# Nanobody variants against a YfcL family protein

Target, a YfcL family protein: MLSEYESYLLDKIDSRVEHATDDELFAGGYLQGHITLAIAELEQENNMQLEALRARVEESIKKAIKAGELSPPDQVLVLSTWNDLVNSIN

Starting nanobody (VHH), numbered sequentially like the target: QVQLQESGGGLVQPGGSLRLSCAASGFTGPTLEESWVRQAPGEGREWVSVIYNRSGLKYYVDSVKGRFTIARDNVKNTLYLLMDSLKSDDTAVYYCAKRVLLSPFEFYMYWGQGTQVTVSS

Predicted starting complex, target first:
Amino acid sequence: MLSEYESYLLDKIDSRVEHATDDELFAGGYLQGHITLAIAELEQENNMQLEALRARVEESIKKAIKAGELSPPDQVLVLSTWNDLVNSIN
Amino acid sequence: QVQLQESGGGLVQPGGSLRLSCAASGFTGPTLEESWVRQAPGEGREWVSVIYNRSGLKYYVDSVKGRFTIARDNVKNTLYLLMDSLKSDDTAVYYCAKRVLLSPFEFYMYWGQGTQVTVSS
Repeated sequence: MLSEYESYLLDKIDSRVEHATDDELFAGGYLQGHITLAIAELEQENNMQLEALRARVEESIKKAIKAGELSPPDQVLVLSTWNDLVNSIN
Repeated sequence: QVQLQESGGGLVQPGGSLRLSCAASGFTGPTLEESWVRQAPGEGREWVSVIYNRSGLKYYVDSVKGRFTIARDNVKNTLYLLMDSLKSDDTAVYYCAKRVLLSPFEFYMYWGQGTQVTVSS
């Protein structure tokens, strides 16, 4: 269920808060928004696969990069943080 | 209430130098990063330089490495961009930007109005 993936990912982000640097807090908060949006969209499409979630979040972040929302170092930080989080599900 | 004000732009010949300033006022939360971003007519925004406030880590886009320096004066609450060896390709409006943490996982990017830099012979 996508709701289980969402709960896991958001809990993982929250567990990092006590020891996070300001950059890591930014990356976590930025990703929470993209994860929540991606899951809402996939539920509308009845697509519950983890690989669909991985692709949709990455696509959402890449759109934001194209729109100029993230500096190049922030792009690296956000994408690496996402990869670490989503790969931890397996 | 919160404000970013750029200054120091102008017309300069190739090879010249400028110092841009960005004065910040009204900010109360921690600053995560400060940046200079430029936009030439008909082009997208380009991130020129970033400084991360806690670590002091600096980023420069390749086209300005060795020519531009980002610096911060914490006493004056002012961000600088020292630009040397200016080229016609550096012609753009230069904006400063400041990312502020409002609460855990809540952040916002503030932008100034911009200052014009024109490099022309």

All structures and binding outcomes here are computed by a model rather than measured.

## The aromatic contacts and their neighbours in CDR2 and CDR3

Problem: How does the binder fare with Y59F/F105S, in CDR2 and CDR3?

Solution: Predicted binding is reduced, so the start remains the running best. Binder Y59 rests on target P72 and P73, while F105 lies against target I13, D14, V17, L25, G28, G29 and Q32. The variant cannot be placed reliably. Losing the broad contact of F105 is a plausible cause, but the two replacements are not separated.

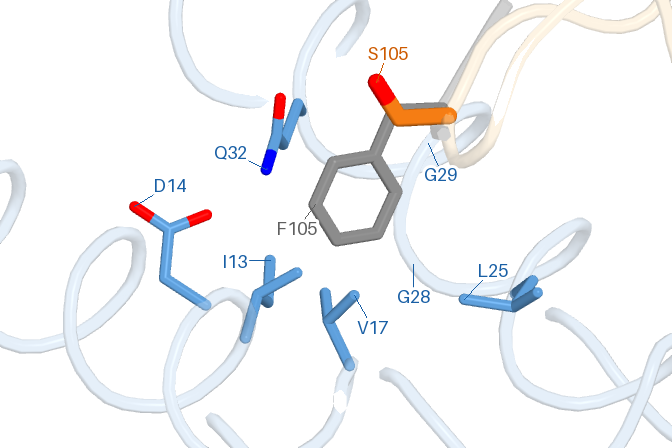
F105S is shown with the old side chain gray, the new one orange, and target residues including I13, V17 and L25 blue. Here and below, any dashes link polar atoms that lie close in one sampled model; the text goes by what most predictions agree on, which may be fewer bonds.

Problem: What does R99F do in CDR3?

Solution: The modelled interaction gets weaker. Binder R99 lies against target F26 and forms a salt bridge with target D74. Phenylalanine cannot supply that positive charge, a likely cost, although the variant's geometry is uncertain.

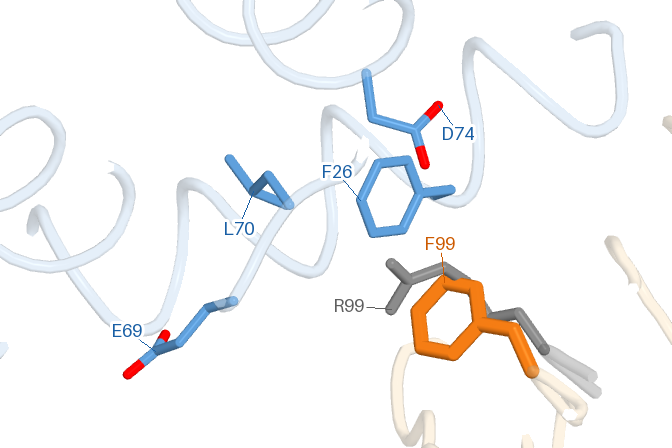
R99F is shown with target F26, E69, L70 and D74.

Problem: How does V50L/F107W, in CDR2 and CDR3, compare?

Solution: Predicted binding is essentially unchanged, and neither replacement is kept. Binder V50 grazes target S71, whereas L50 reaches target P73. Binder W107 retains the contacts of F107 with target F26 and Y30 but loses G29. Both larger side chains may be tolerated, or their effects may cancel.

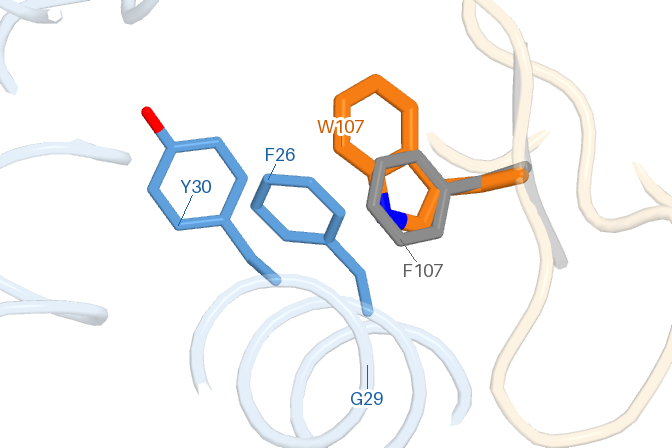
F107W appears beside target F26, G29 and Y30.

Problem: What follows from Y59E in CDR2?

Solution: The variant ranks lower and has no dependable placement. Aromatic rings often stack well on proline, so glutamate probably forfeits the tyrosine's fit against target P72 and P73.

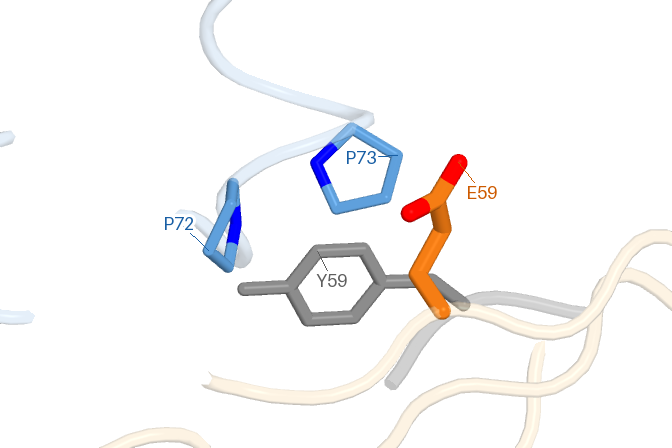
Y59E is drawn with target P72 and P73.

Problem: What is the effect of Y52F/L101Q, in CDR2 and CDR3?

Solution: Predicted binding is improved, and this variant becomes the running best. Binder Y52 contacts target D23 and P73 and hydrogen-bonds to the side chain and backbone of D74; F52 keeps only P73. Binder Q101 only brushes target L25, where L101 was packed, and binder F107 now reaches L25. These contacts do not readily explain the gain, and neither replacement can be credited alone.

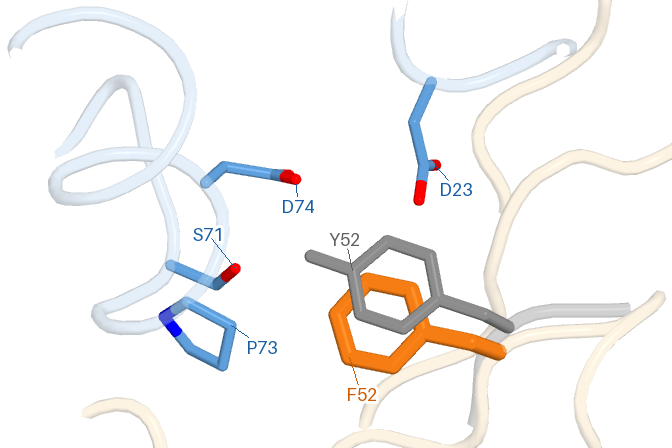
Y52F is shown with target D23, S71, P73 and D74.

Problem: How does V50I in CDR2 fare?

Solution: Predicted binding is much weaker, with no reliable pose. The faint contact of V50 with target S71 does not explain this. Since leucine appeared tolerable in an earlier pair, isoleucine's shape may matter more than its added size.

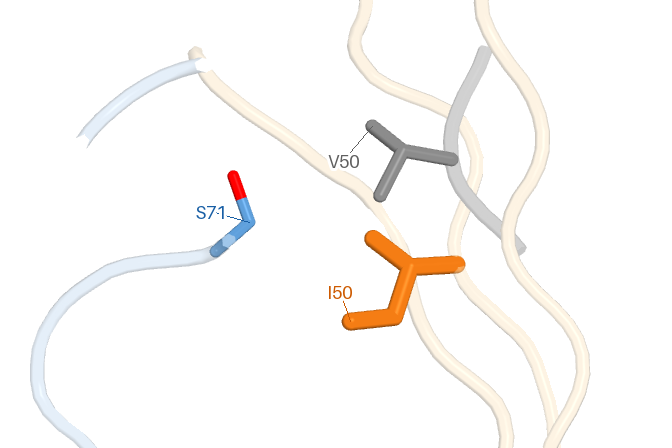
V50I appears beside target S71.

## Around the target's acidic residues and the F26 helix

Problem: What happens with L32H/Y59L, in CDR1 and CDR2?

Solution: The variant ranks far lower, and its position on the target is unresolved. Binder L32 sits against target D22 and F26, and binder Y59 against the two prolines. Histidine adds polarity at one site and leucine removes a ring at the other; either could be responsible.

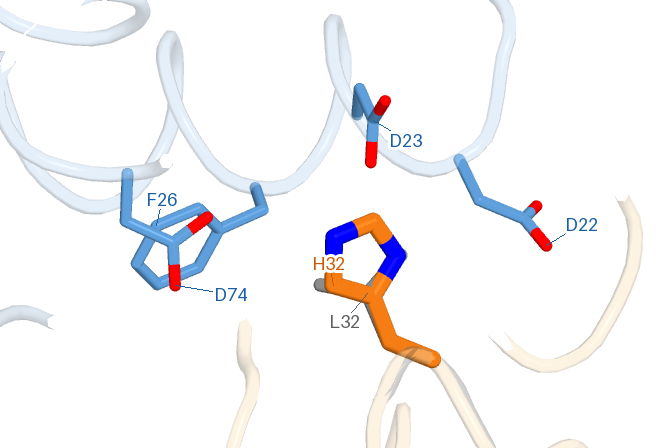
L32H, laid onto the earlier design's pose, is shown with target D22, D23, F26 and D74.

Problem: What does F105S in CDR3 do alone?

Solution: It gives a poorer predicted binder. In the running best, F105 covers target I13, D14, V17, L25, G28 and G29, whereas serine only skims G29. Glycines leave room for a ring to lie close to a helix, and serine seems too small and polar to cover this largely nonpolar patch.

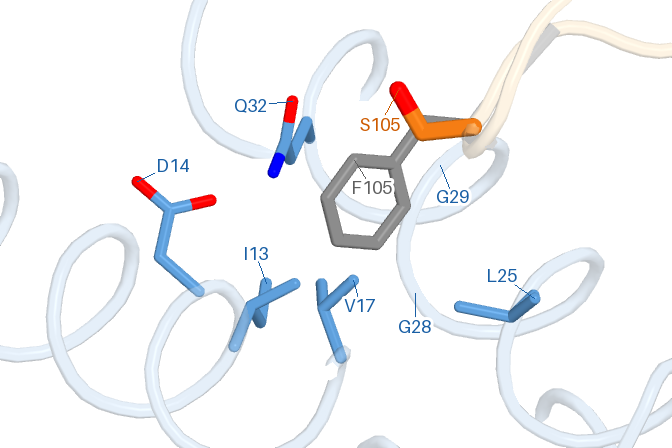
F105S is drawn with target residues including I13, V17, L25, G28 and G29.

Problem: How does E33D/R54L, in CDR1 and CDR2, compare?

Solution: Predicted binding is sharply reduced, and no trustworthy pose emerges. Binder E33 lies near the like-charged target D74, while binder R54 forms a salt bridge with target D22. Aspartate keeps the negative charge and leucine cannot form the bridge, but the pair does not reveal each replacement's share.

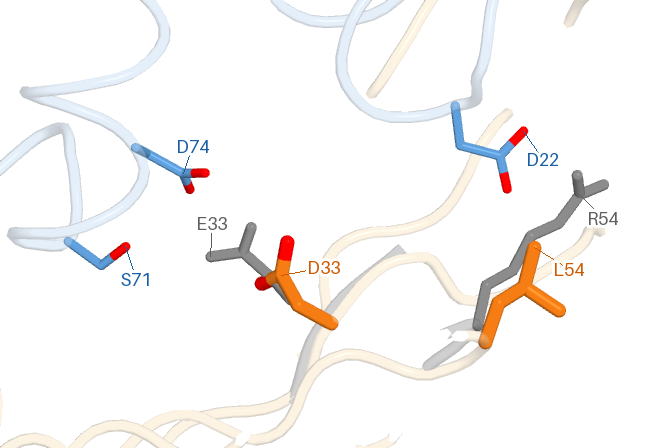
E33D/R54L, laid onto the earlier design's pose, appears with target D22, S71 and D74.

Problem: What about E33A/R54D at the same positions?

Solution: The modelled interaction gets weaker. Binder A33 removes the charge near target D74 and makes no steady contact, while D54 puts an acid against target D22, plausibly turning attraction into repulsion. Elsewhere, binder F52 gains contact with target D23 and binder R99 forms a salt bridge to it, but L32 loses target F26 and F105 loses target L25.

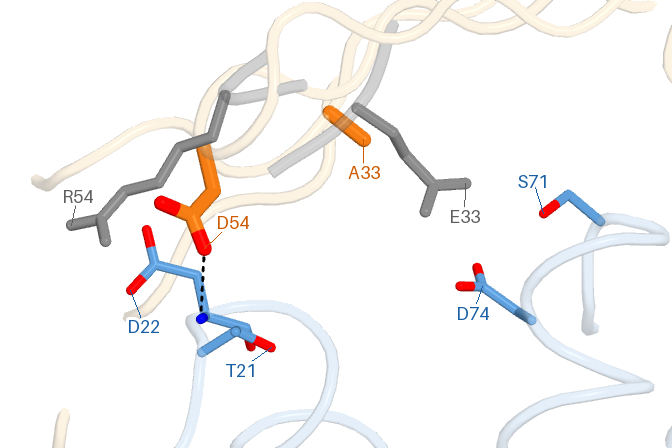
E33A/R54D is shown with target T21, D22, S71 and D74.

Problem: What is the effect of Q101D in CDR3?

Solution: The variant is a far poorer predicted binder and cannot be placed with confidence. The light touch of Q101 on target L25 explains little. A new negative charge near target D22 may be the cause.

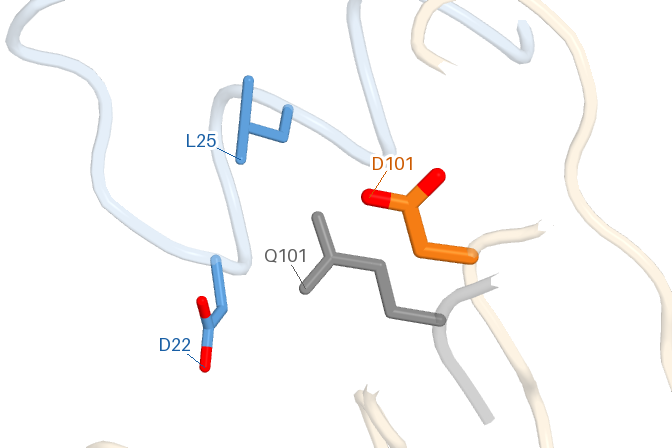
Q101D appears with target D22 and L25.

Problem: How does R99V in CDR3 fare?

Solution: Predicted binding is weaker. Valine loses arginine's salt bridge to target D74 and hardly reaches target F26, and binder F105 loses target L25. Together with R99F, this suggests that the position needs reach and positive charge, beyond nonpolar bulk.

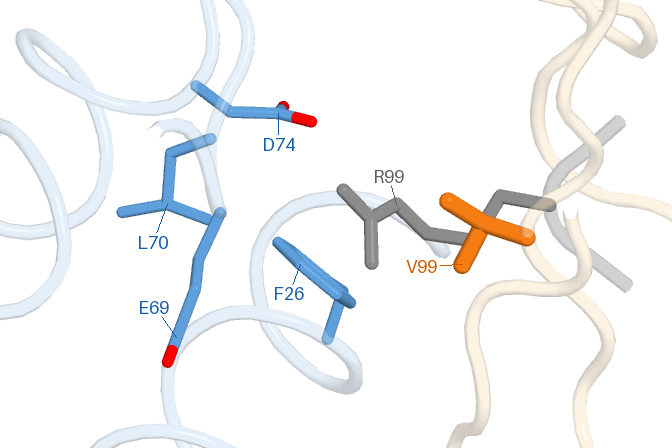
R99V is drawn with target F26, E69, L70 and D74.

Problem: What does R54K do in CDR2?

Solution: The variant ranks higher and becomes the running best. Lysine, like arginine, lies against target D22 and forms a salt bridge with it. Positive charge suits this acidic partner, but the contacts do not explain the preference for lysine.

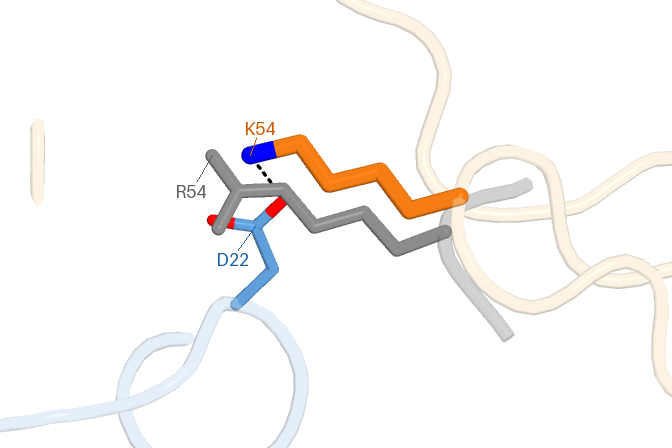
R54K is shown beside target D22.

Problem: What follows from F107M in CDR3?

Solution: The modelled interaction gets much weaker. Binder F107 spans target L25 and F26, while methionine holds only F26. Binder W47 also loses a hydrogen bond to the backbone of target L70, and F105 loses target G28. A rigid ring may brace the wider interface, which would fit the apparent tolerance of tryptophan here.

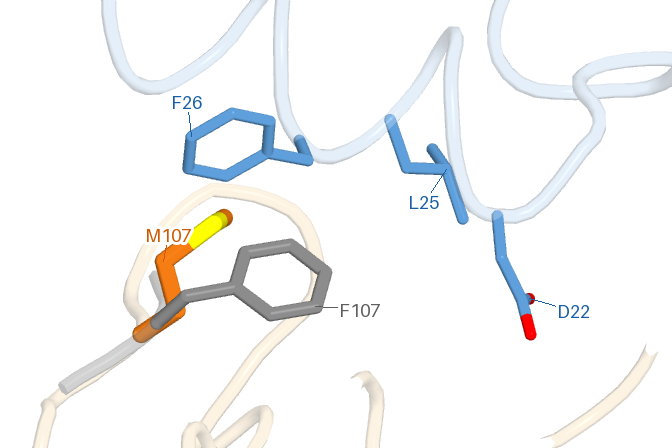
F107M appears with target D22, L25 and F26.

## CDR1 and CDR2 near target D23 and D74

Problem: How does F52E in CDR2 compare?

Solution: Predicted binding is greatly reduced. The ring's contact with target P73 gives way to a negative charge near target D23, a likely repulsion. Binder V50 picks up P73, but L32 loses its packing against target F26, and K54 against target D22.

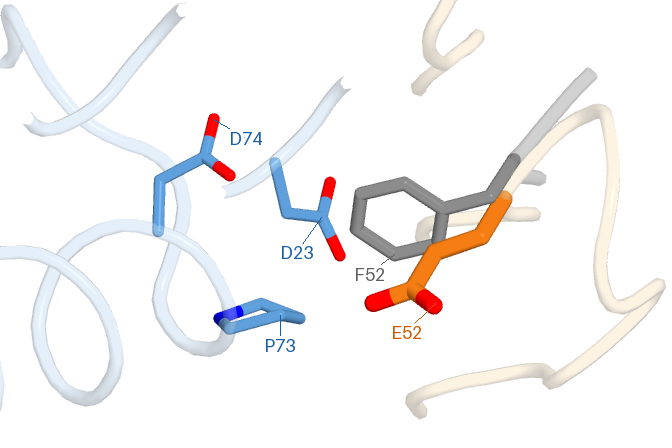
F52E is drawn with target D23, P73 and D74.

Problem: What does E33D in CDR1 do alone?

Solution: The variant ranks far lower, with no settled pose. Both side chains are acidic, so net charge near target D74 cannot explain it; the shorter one may hold its charge in a less suitable place. E33D could therefore account for the earlier E33D/R54L result, leaving the effect of R54L unknown.

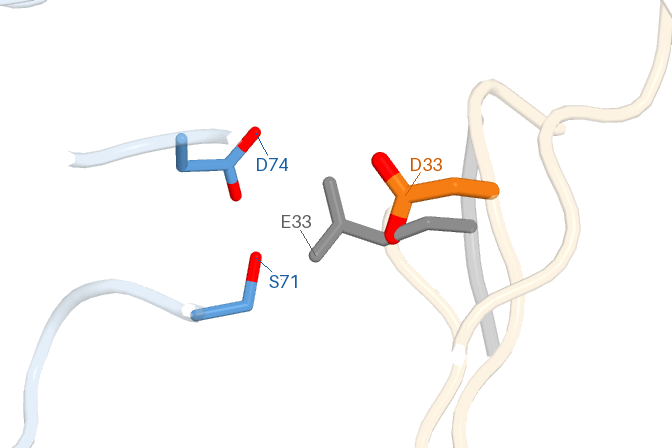
E33D is shown with target S71 and D74.

Problem: What happens with L32F in CDR1?

Solution: Predicted binding is stronger, and the replacement is kept. Phenylalanine preserves leucine's contacts with target D22 and F26 and adds D23. The larger, flat side chain probably covers this end of the helix more fully.

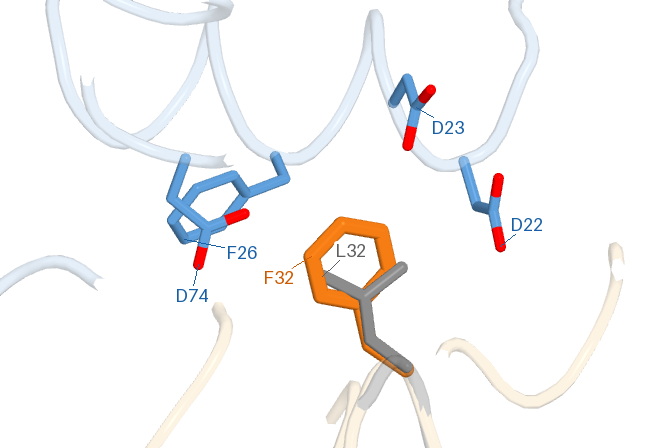
L32F appears with target D22, D23, F26 and D74.

## The whole interface

The best design carries L32F/Y52F/R54K/L101Q and is a far better predicted binder than the start, with a confidently modelled interface.

Its sequence: QVQLQESGGGLVQPGGSLRLSCAASGFTGPTFEESWVRQAPGEGREWVSVIFNKSGLKYYVDSVKGRFTIARDNVKNTLYLLMDSLKSDDTAVYYCAKRVQLSPFEFYMYWGQGTQVTVSS

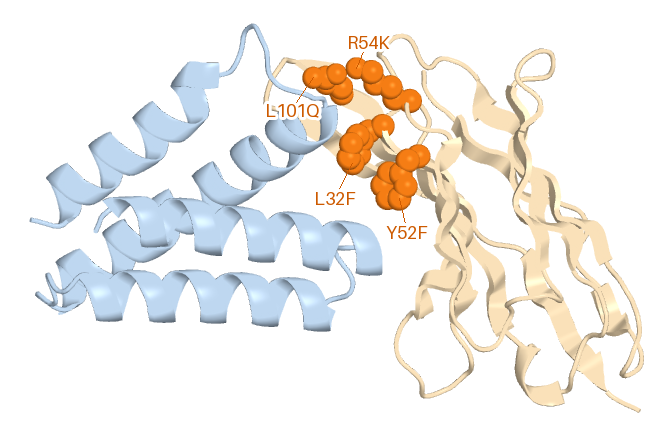
The final complex shows the target in pale blue, the binder in pale orange, and side chains that differ from the start as orange spheres.

The predictions favor aromatic side chains on two target surfaces. Around the F26 helix, binder F105 covers the patch that includes target I13, V17, G28 and G29, F107 lies on target L25 and F26, and F32 meets target D22, D23 and F26. At target P72 and P73, binder Y59 contacts both prolines and F52 contacts P73. Framework W47, never varied, rests against target L70, S71 and P72.

They also favor long, positive side chains facing the target's acids. In the final model, binder R99 forms a salt bridge with target D74 and a hydrogen bond to the backbone of target E69. Binder K54 still contacts target D22, although its salt bridge is no longer seen.

The predictions argue against losing the rings at binder positions 105 and 107, making 99 nonpolar, or placing acids at 52, 59, 101 and probably 54. They also favor E33 over aspartate and V50 over isoleucine: even conservative replacements at positions with little direct contact can greatly reduce predicted binding.